The target is a dynein light chain from Opisthorchiidae: MSQAILQKGDMSSDQQGELLKLANDLMEKAGNPVKVASNLRDEMNKRYGPAWQCVVGRDFSSFITFEKGTFAEFMIGDYDFVVFKWSKKDK

The starting binder is a nanobody, numbered sequentially along its chain: QVQLQESGGGSVQAGGSLTLSCAASGYTEGILIYGWFRQAPGKENEGVAAINLQDGTSTYADSVKGRFTISRDNAKDTVYLRMNSLKPEDTAIYYCASGTRDPVTKQLLQYWGQGTQVTVSS

In silico complex, binder last:
Amino acid sequence: MSQAILQKGDMSSDQQGELLKLANDLMEKAGNPVKVASNLRDEMNKRYGPAWQCVVGRDFSSFITFEKGTFAEFMIGDYDFVVFKWSKKDK
Amino acid sequence: QVQLQESGGGSVQAGGSLTLSCAASGYTEGILIYGWFRQAPGKENEGVAAINLQDGTSTYADSVKGRFTISRDNAKDTVYLRMNSLKPEDTAIYYCASGTRDPVTKQLLQYWGQGTQVTVSS
């Protein structure tokens, strides 16, 4: 079973580990990357307050502004997930 | 490249309503997510609402939930923010943003509008 593998990010080690574990659990249950992305976003908004977003695709990376300490890009198999607390400026 | 243009801002009395529009042009086919943000004087930028085009769902800041609605017109590449029960603390410059996947570089890029002022009088 493919595991989530961090590509880049600025989250704390604890938050990063929690995120990747959640992503792995969701992917195992759903098997649908779009559904994993939406469930991750909803859980992060629930746990840490709104403005979290998650998008997924193949063969892409990201260049967006986010709140400092809230960015992670990871892969599960061929899928790239980009998680962030969307912000107009870096903080 | 994506261009975003906000409109619909203005002044209203507390309890009133406004609808903001965000018209997207350029490479709109790559847009994966739209967001509305706001910034009041002396305050940090705050995410207000977002709509994810991959799953069709919307999310809201706790401060606007139940009062604001984000929606999208697929045929017009236009996103709206309907704001009801406006309060003086909603006074801010409101910005539309997109997260767009570039078809060549495959990067998720962001684009921002210029902003539109909303002023709510008590």

Every structure and outcome here is a model's prediction, unverified by experiment.

## Variant 1

We annotate Gln54Leu/Thr59Tyr/Lys106Tyr as strongly affinity-reducing in prediction. In the starting binder, Gln54 of CDR2 hydrogen-bonds to the backbone of target Val56, Thr59 bonds to target Gln53, and Lys106 of CDR3 lies along the target's Asp59–Ser61 loop. The variant cannot be placed reliably, perhaps because leucine cannot make side-chain hydrogen bonds and tyrosine needs more room than threonine. The starting design remains our parent sequence.

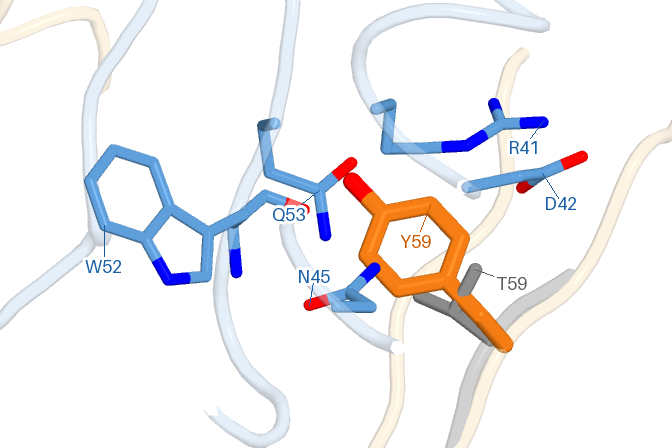
Thr59Tyr is laid onto the parent's pose near target Arg41 and Gln53, with the old side chain gray, the new one orange and target residues blue. In every panel, a dashed line is a polar contact in that particular model; the text goes by what most predictions agree on, which may be fewer bonds.

## Variant 2

The verdict on Ile33Leu/Thr57Asp/Gln110Gly is improved predicted binding. In CDR1, Leu33 keeps isoleucine's contacts with target Gln53 and Trp86 and also reaches Val55. Asp57 turns a hydrogen bond with the target's helical Arg41 into a salt bridge, though it sits near the similarly charged Asp42. These gains may outweigh Gly110 giving up hydrogen bonds to target Thr65 and Trp86. We carry all three mutations forward.

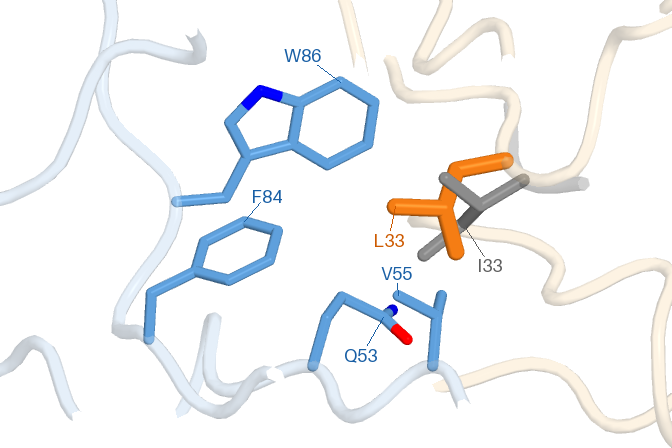
Ile33Leu is shown among target Gln53, Val55, Phe84 and Trp86.

## Variant 3

Judged against the parent sequence, the predicted hold of Leu33Gln/Asn52Ser/Leu109Pro is far looser. No dependable complex emerges, so we reason from the parent. Glutamine puts a polar group beside target Val55 and Trp86, serine may be too short for Asn52's bonds to target Gln53 and the Cys54 backbone, and proline constrains CDR3 next to target Phe63.

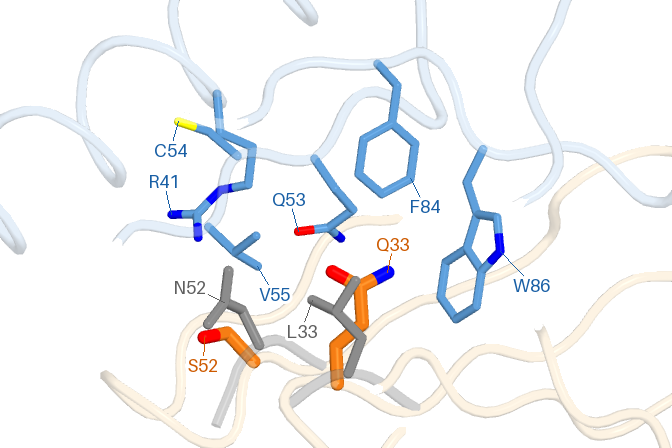
Leu33Gln and Asn52Ser are overlaid on the parent's pose by target Gln53, Cys54, Val55 and Trp86.

## Variant 4

When we assess Ala50Ile/Asn52Leu/Thr59Trp, the modelled binder badly underperforms the parent sequence. Ile50 adds contact with target Gln53, and Trp59 reaches target Pro50 and Ala51. But Leu52 cannot make asparagine's hydrogen bonds, and binder Asp55 loses its bond to target Ser38. Extra hydrophobic bulk seems a poor substitute for this polar network.

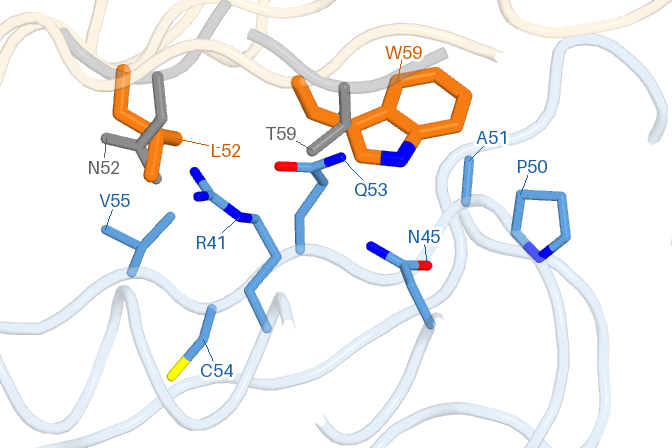
Thr59Trp and Asn52Leu appear with target Pro50, Ala51, Gln53 and Cys54.

## Variant 5

It seems from the model that Leu33Ile/Gly99Leu/Leu109Ile binds more strongly than the parent sequence. Where glycine offered no side chain, Leu99 of CDR3 nestles against target Val55, Ile64, Phe84 and Trp86. Filling that hydrophobic patch is the likeliest explanation, since Ile33 keeps the same partners and Ile109 eases away from target Phe63. This becomes the parent sequence.

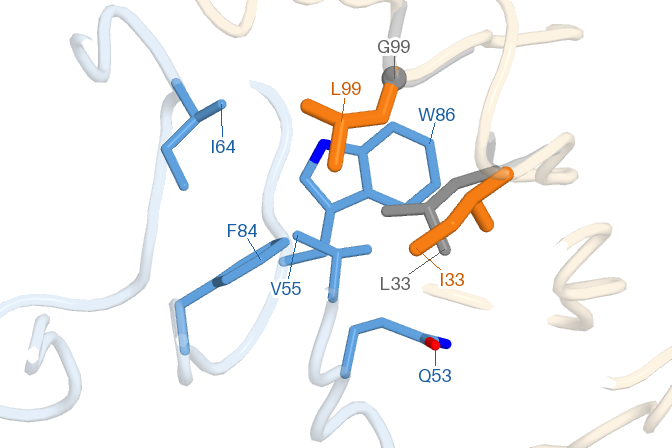
Leu33Ile and Gly99Leu are shown with target Val55, Ile64, Phe84 and Trp86.

## Variant 6

Ala97Trp/Lys106Ser/Ile109Trp likely disfavors complex formation, by the model's estimate. Trp97 reaches target Phe84 as well as Trp86, but binder Ile33 and Leu99 both lose Trp86, which suggests crowding. Ser106 preserves the backbone pairing with target Ser61 and bonds to the Asp59 backbone, while Trp109 finds little to touch.

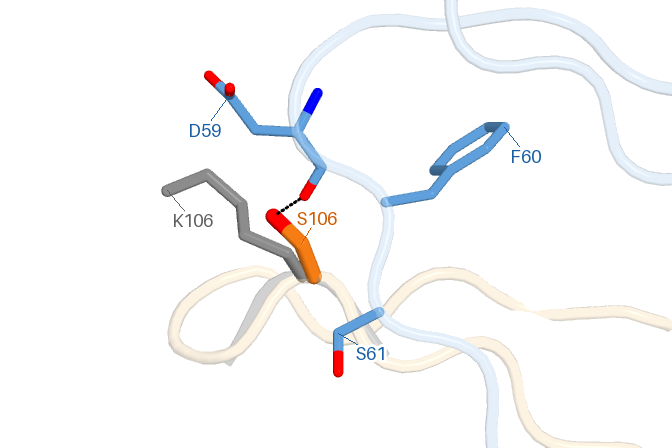
Lys106Ser sits beside target Asp59, Phe60 and Ser61.

## Variant 7

Our annotation for Gly35Arg/Leu99Thr/Ile109Phe is a steep fall in predicted affinity. The model settles on no clear binding mode. Arginine introduces a long, charged side chain where glycine just grazed target Trp86, and threonine offers less to the hydrophobic patch than Leu99. Either could hurt, and we cannot separate them from Phe109.

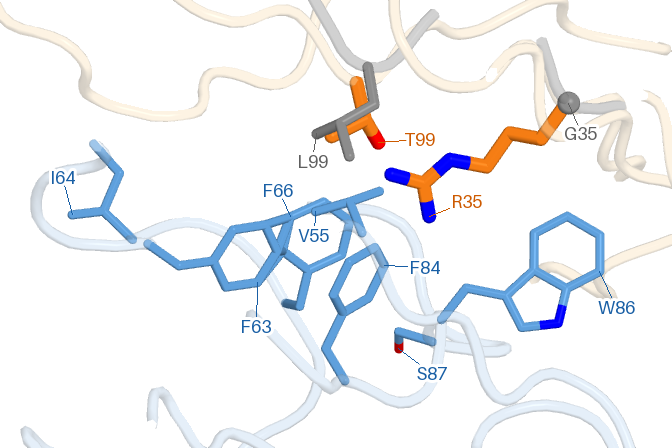
Leu99Thr and Gly35Arg are drawn near target Val55, Ile64, Phe84 and Trp86.

## Variant 8

For Leu32Ile/Ala97Gly/Gly110Asp, the computed verdict is essentially unchanged binding. Ile32 meets target Val55 just as leucine did. Asp110 restores hydrogen bonds to target Thr65 and Trp86, while Gly97 gives up most of alanine's contact with Trp86. The effects may cancel, or each may be small. We keep the parent sequence.

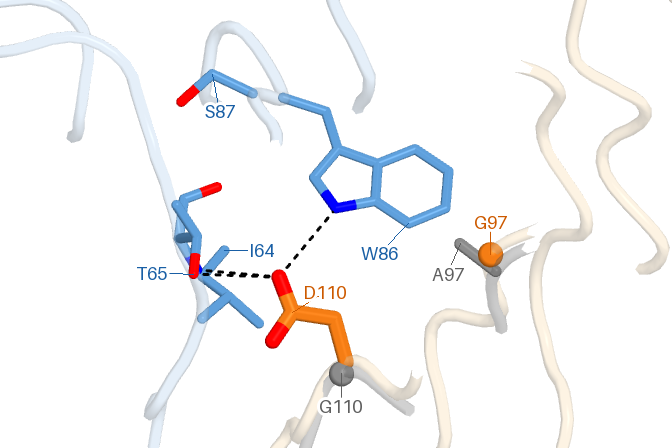
Gly110Asp and Ala97Gly appear with target Ile64, Thr65 and Trp86.

## Variant 9

Compared with the parent sequence, Asn52Gly/Gln54Leu/Leu99Gly has a much looser predicted grip. It removes the side chains that bond to the target's strand backbone at Cys54 and Val56, and no trustworthy pose results. Earlier parents formed a complex with Gly99, so losing those CDR2 bonds is the stronger suspect.

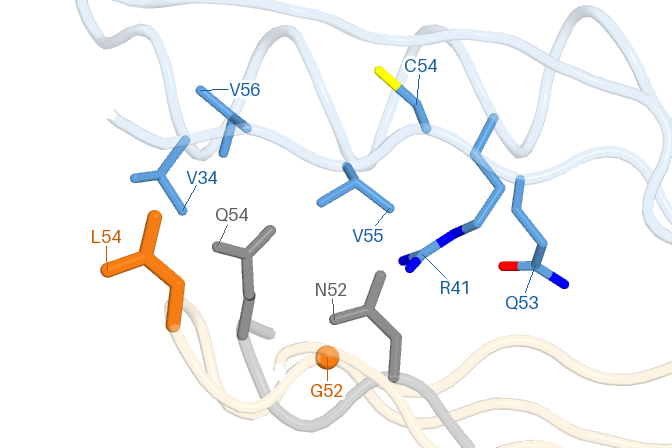
Gln54Leu and Asn52Gly are laid onto the parent's pose along target Cys54, Val55 and Val56.

## Variant 10

On assessment, Leu32Met/Ala50Val/Ala97Asn is expected to underperform the parent sequence. Locally, each mutation adds something: Met32 reaches target Phe60, Val50 meets target Gln53, and Asn97 bonds to target Trp86. However, binder Leu99 loses target Ile64, and binder Arg101 loses its bond to the backbone of target Arg58. The larger side chains may be unsettling CDR3.

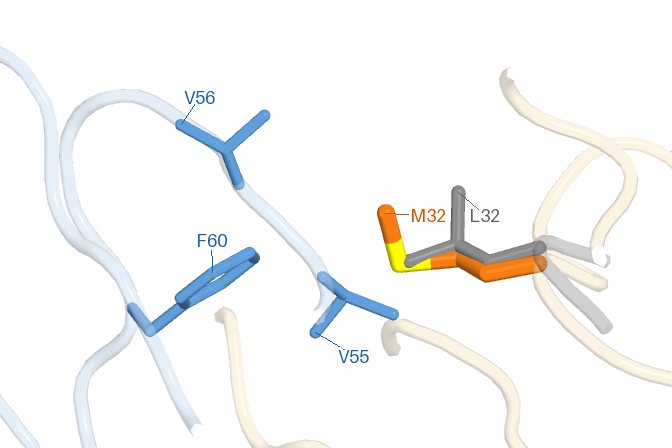
Leu32Met is shown with target Val55, Val56 and Phe60.

## Variant 11

Ile33Leu/Asp55Ser/Ile109Leu appears, in prediction, to bind more strongly than the parent sequence. Ser55 surrenders aspartate's hydrogen bond to target Ser38 and its salt bridge with Arg41. Binder Asp57 still pairs with Arg41 and no longer sits close to target Asp42, so charge repulsion may be eased.

Leu33 keeps its partners and Leu109 has no lasting contact, while binder Leu32 and Lys106 both pick up target Phe60. No single mutation can take the credit, and all three enter the parent sequence.

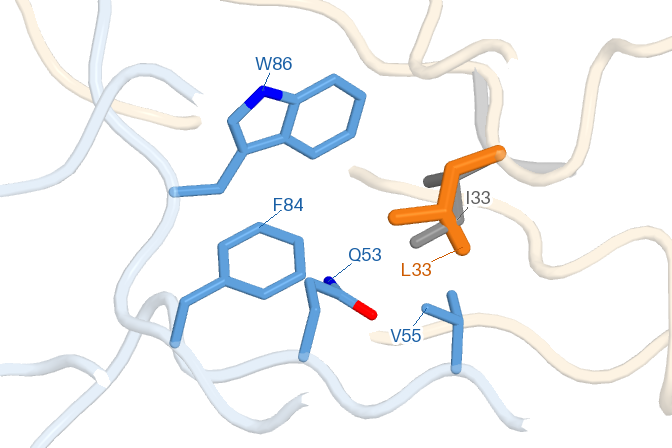
Ile33Leu is drawn against target Gln53, Val55, Phe84 and Trp86.

## Variant 12

The model suggests that Ser55Gln/Gln107Phe/Leu109Val strongly disfavors complex formation. Gln55 now leans on Val34 and Ser38 of the target helix, Phe107 adds target Phe63, and Val109 only brushes the same loop. Binder Ala50 loses target Trp86, but the contacts do not account for so large a drop.

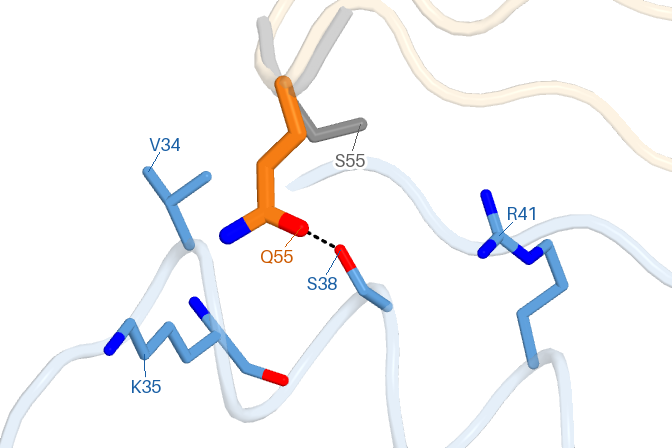
Ser55Gln faces target Val34, Ser38 and Arg41.

## Variant 13

We mark Leu33Ile/Thr59Ile/Thr105Tyr as sharply lowering predicted affinity. Ile59 still rests against target Arg41 but lacks the hydroxyl that bonded to Gln53. Binder Leu32 also loses target Phe60. Tyr105 stays at the fringe, and an earlier parent tolerated Ile33, so the missing hydroxyl is a plausible culprit.

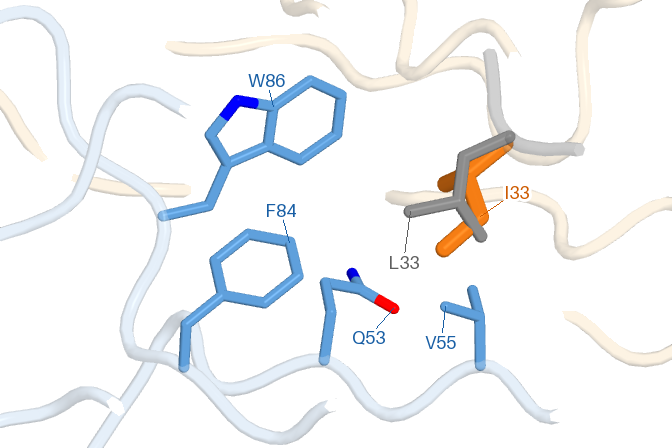
Leu33Ile appears among target Gln53, Val55, Phe84 and Trp86.

## Variant 14

The verdict on Leu33Ile/Tyr34Phe/Gln107Lys is greatly reduced predicted binding. Ile33 keeps the same neighbors, Phe34 remains marginal to target Trp86, and Lys107 draws back from target Ser61. Binder Thr59 again loses its bond to target Gln53, though here it is unmutated. These modest shifts leave the size of the loss unexplained.

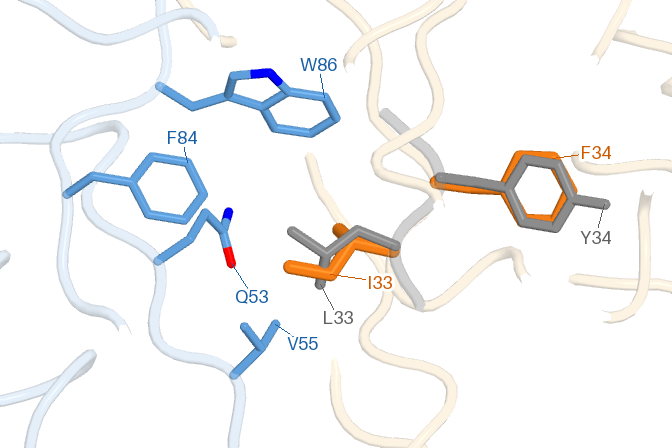
Leu33Ile and Tyr34Phe are shown near target Gln53, Val55 and Trp86.

## Variant 15

Against the parent sequence, the modelled hold of Gly35Asp/Ser55Tyr/Asp57Glu is far weaker. Tyr55 spreads along the target helix from Val34 to Arg41 and bonds to the Cys54 backbone. Asp35 bonds to target Gln53, but brings a charge against Trp86, where burial may be costly. Glu57 keeps the salt bridge with target Arg41 yet approaches the negative Asp42, and binder Leu33 loses target Val55.

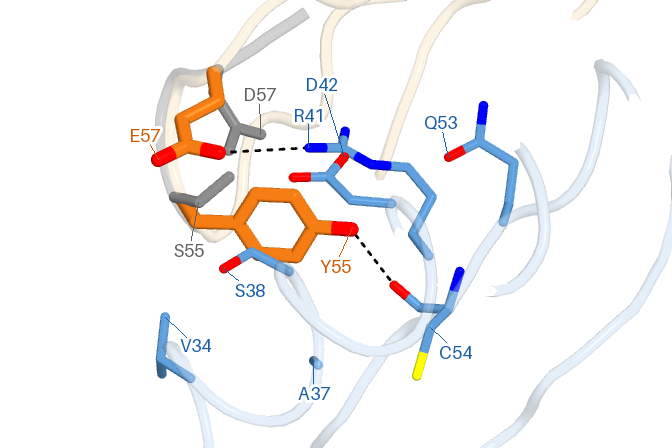
Ser55Tyr and Asp57Glu lie by target Val34, Ser38, Arg41 and Asp42.

## Variant 16

Assessed next, Leu33Gln/Ser55Tyr/Gln107Met falls far short of the parent sequence in prediction. Gln33 gains a hydrogen bond to target Gln53 but leaves Val55, and binder Thr59 loses its own bond to Gln53. Met107 moves from target Ser61 to Phe63. Tyr55 again covers the helix and binder Asp57 nears target Asp42, hinting that bulk here disturbs CDR2.

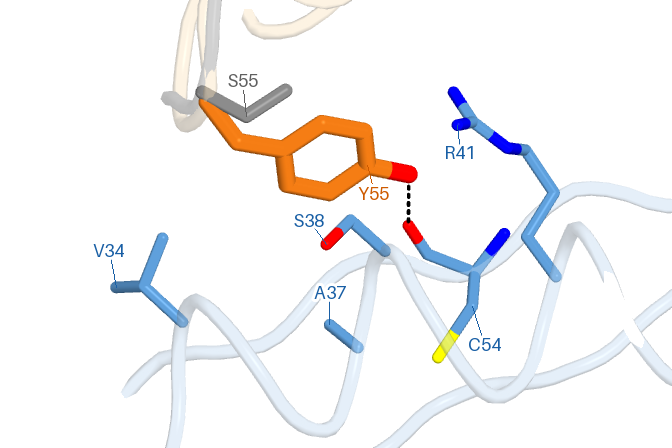
Ser55Tyr is drawn with target Val34, Ala37, Ser38, Arg41 and Cys54.

## Variant 17

It seems that Tyr34Leu/Leu99Ser/Leu108Trp binds much less strongly than the parent sequence, as modelled. The complex is too uncertain to read. In the parent, Leu108 fits among target Phe60, Ile64 and Val82, where tryptophan may be too large. Ser99 gives up the leucine that met target Phe84, and Leu34 removes a ring that could support the binder's own fold.

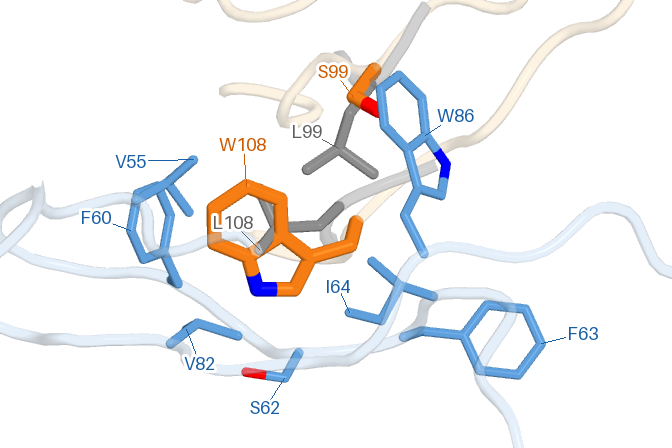
Leu108Trp and Leu99Ser are overlaid on the parent's pose near target Phe60, Ile64, Val82 and Trp86.

## Variant 18

Leu33Tyr/Gly35Asp/Leu108Asp likely works heavily against complex formation, and the model offers no credible pose. Asp108 would put a charge among target Phe60, Ile64 and Val82, and Asp35 another beside Trp86. Tyr33 may also overfill the space leucine occupied between target Val55 and Trp86.

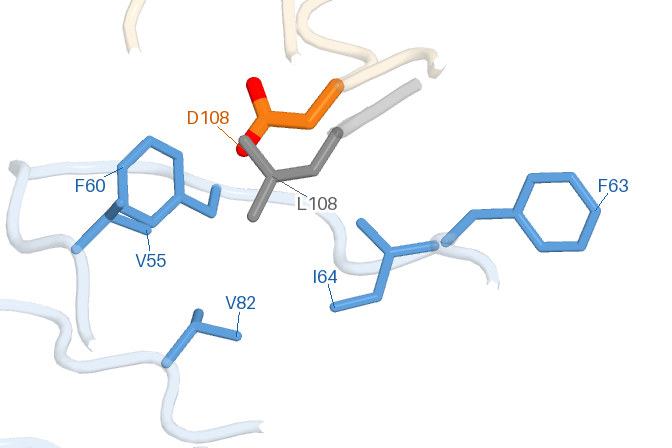
Leu108Asp is laid onto the parent's pose among target Phe60, Ile64 and Val82.

## What the target wants

The best design is variant 11, which carries Ile33Leu/Asp55Ser/Thr57Asp/Gly99Leu/Gln110Gly relative to the start. It is predicted to bind far better, with a confidently modelled interface.

Its sequence is: QVQLQESGGGSVQAGGSLTLSCAASGYTEGILLYGWFRQAPGKENEGVAAINLQSGDSTYADSVKGRFTISRDNAKDTVYLRMNSLKPEDTAIYYCASLTRDPVTKQLLGYWGQGTQVTVSS

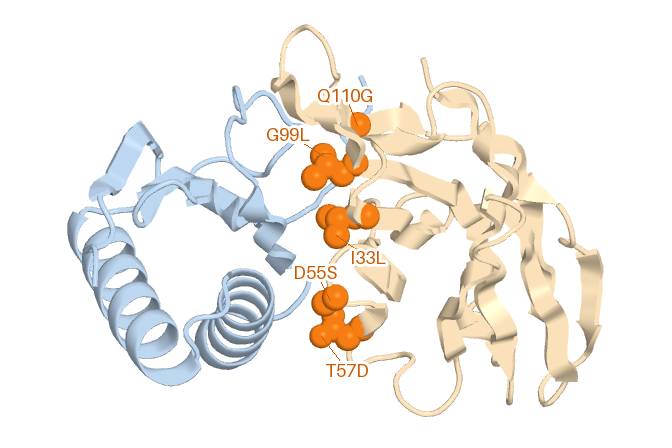
The final complex shows the target in pale blue, the binder in pale orange and the side chains that differ from the start as orange spheres.

Because the mutations come in groups, each preference is an inference. The predictions favor medium-sized aliphatic side chains on the target's hydrophobic face: binder Leu32 and Leu33 around Val55, Leu99 at Phe84, and Leu108 among Phe60, Ile64 and Val82. Beside target Trp86, they favor small residues at binder positions 35, 50 and 97. The binder's framework Phe37, Tyr95 and Trp112 cover the target's Trp86–Lys88 stretch, and its Lys106 pairs backbone to backbone with target Ser61.

In CDR2 they favor polar side chains: Gln54 for the target's Val56 backbone, Thr59 for its Gln53, Asp57 for its Arg41, and a compact Ser55 facing the helix. Binder Asn52 is also worth keeping. It has no firm contact in the final model, but every variant that replaces it fares far worse.

The predictions argue against charges on the hydrophobic face, aromatics at binder positions 33, 55, 59 and 108, and trading CDR2's hydrogen bonds for hydrophobic bulk. Extra contacts alone are a poor guide, since several variants gain them and still lose predicted affinity.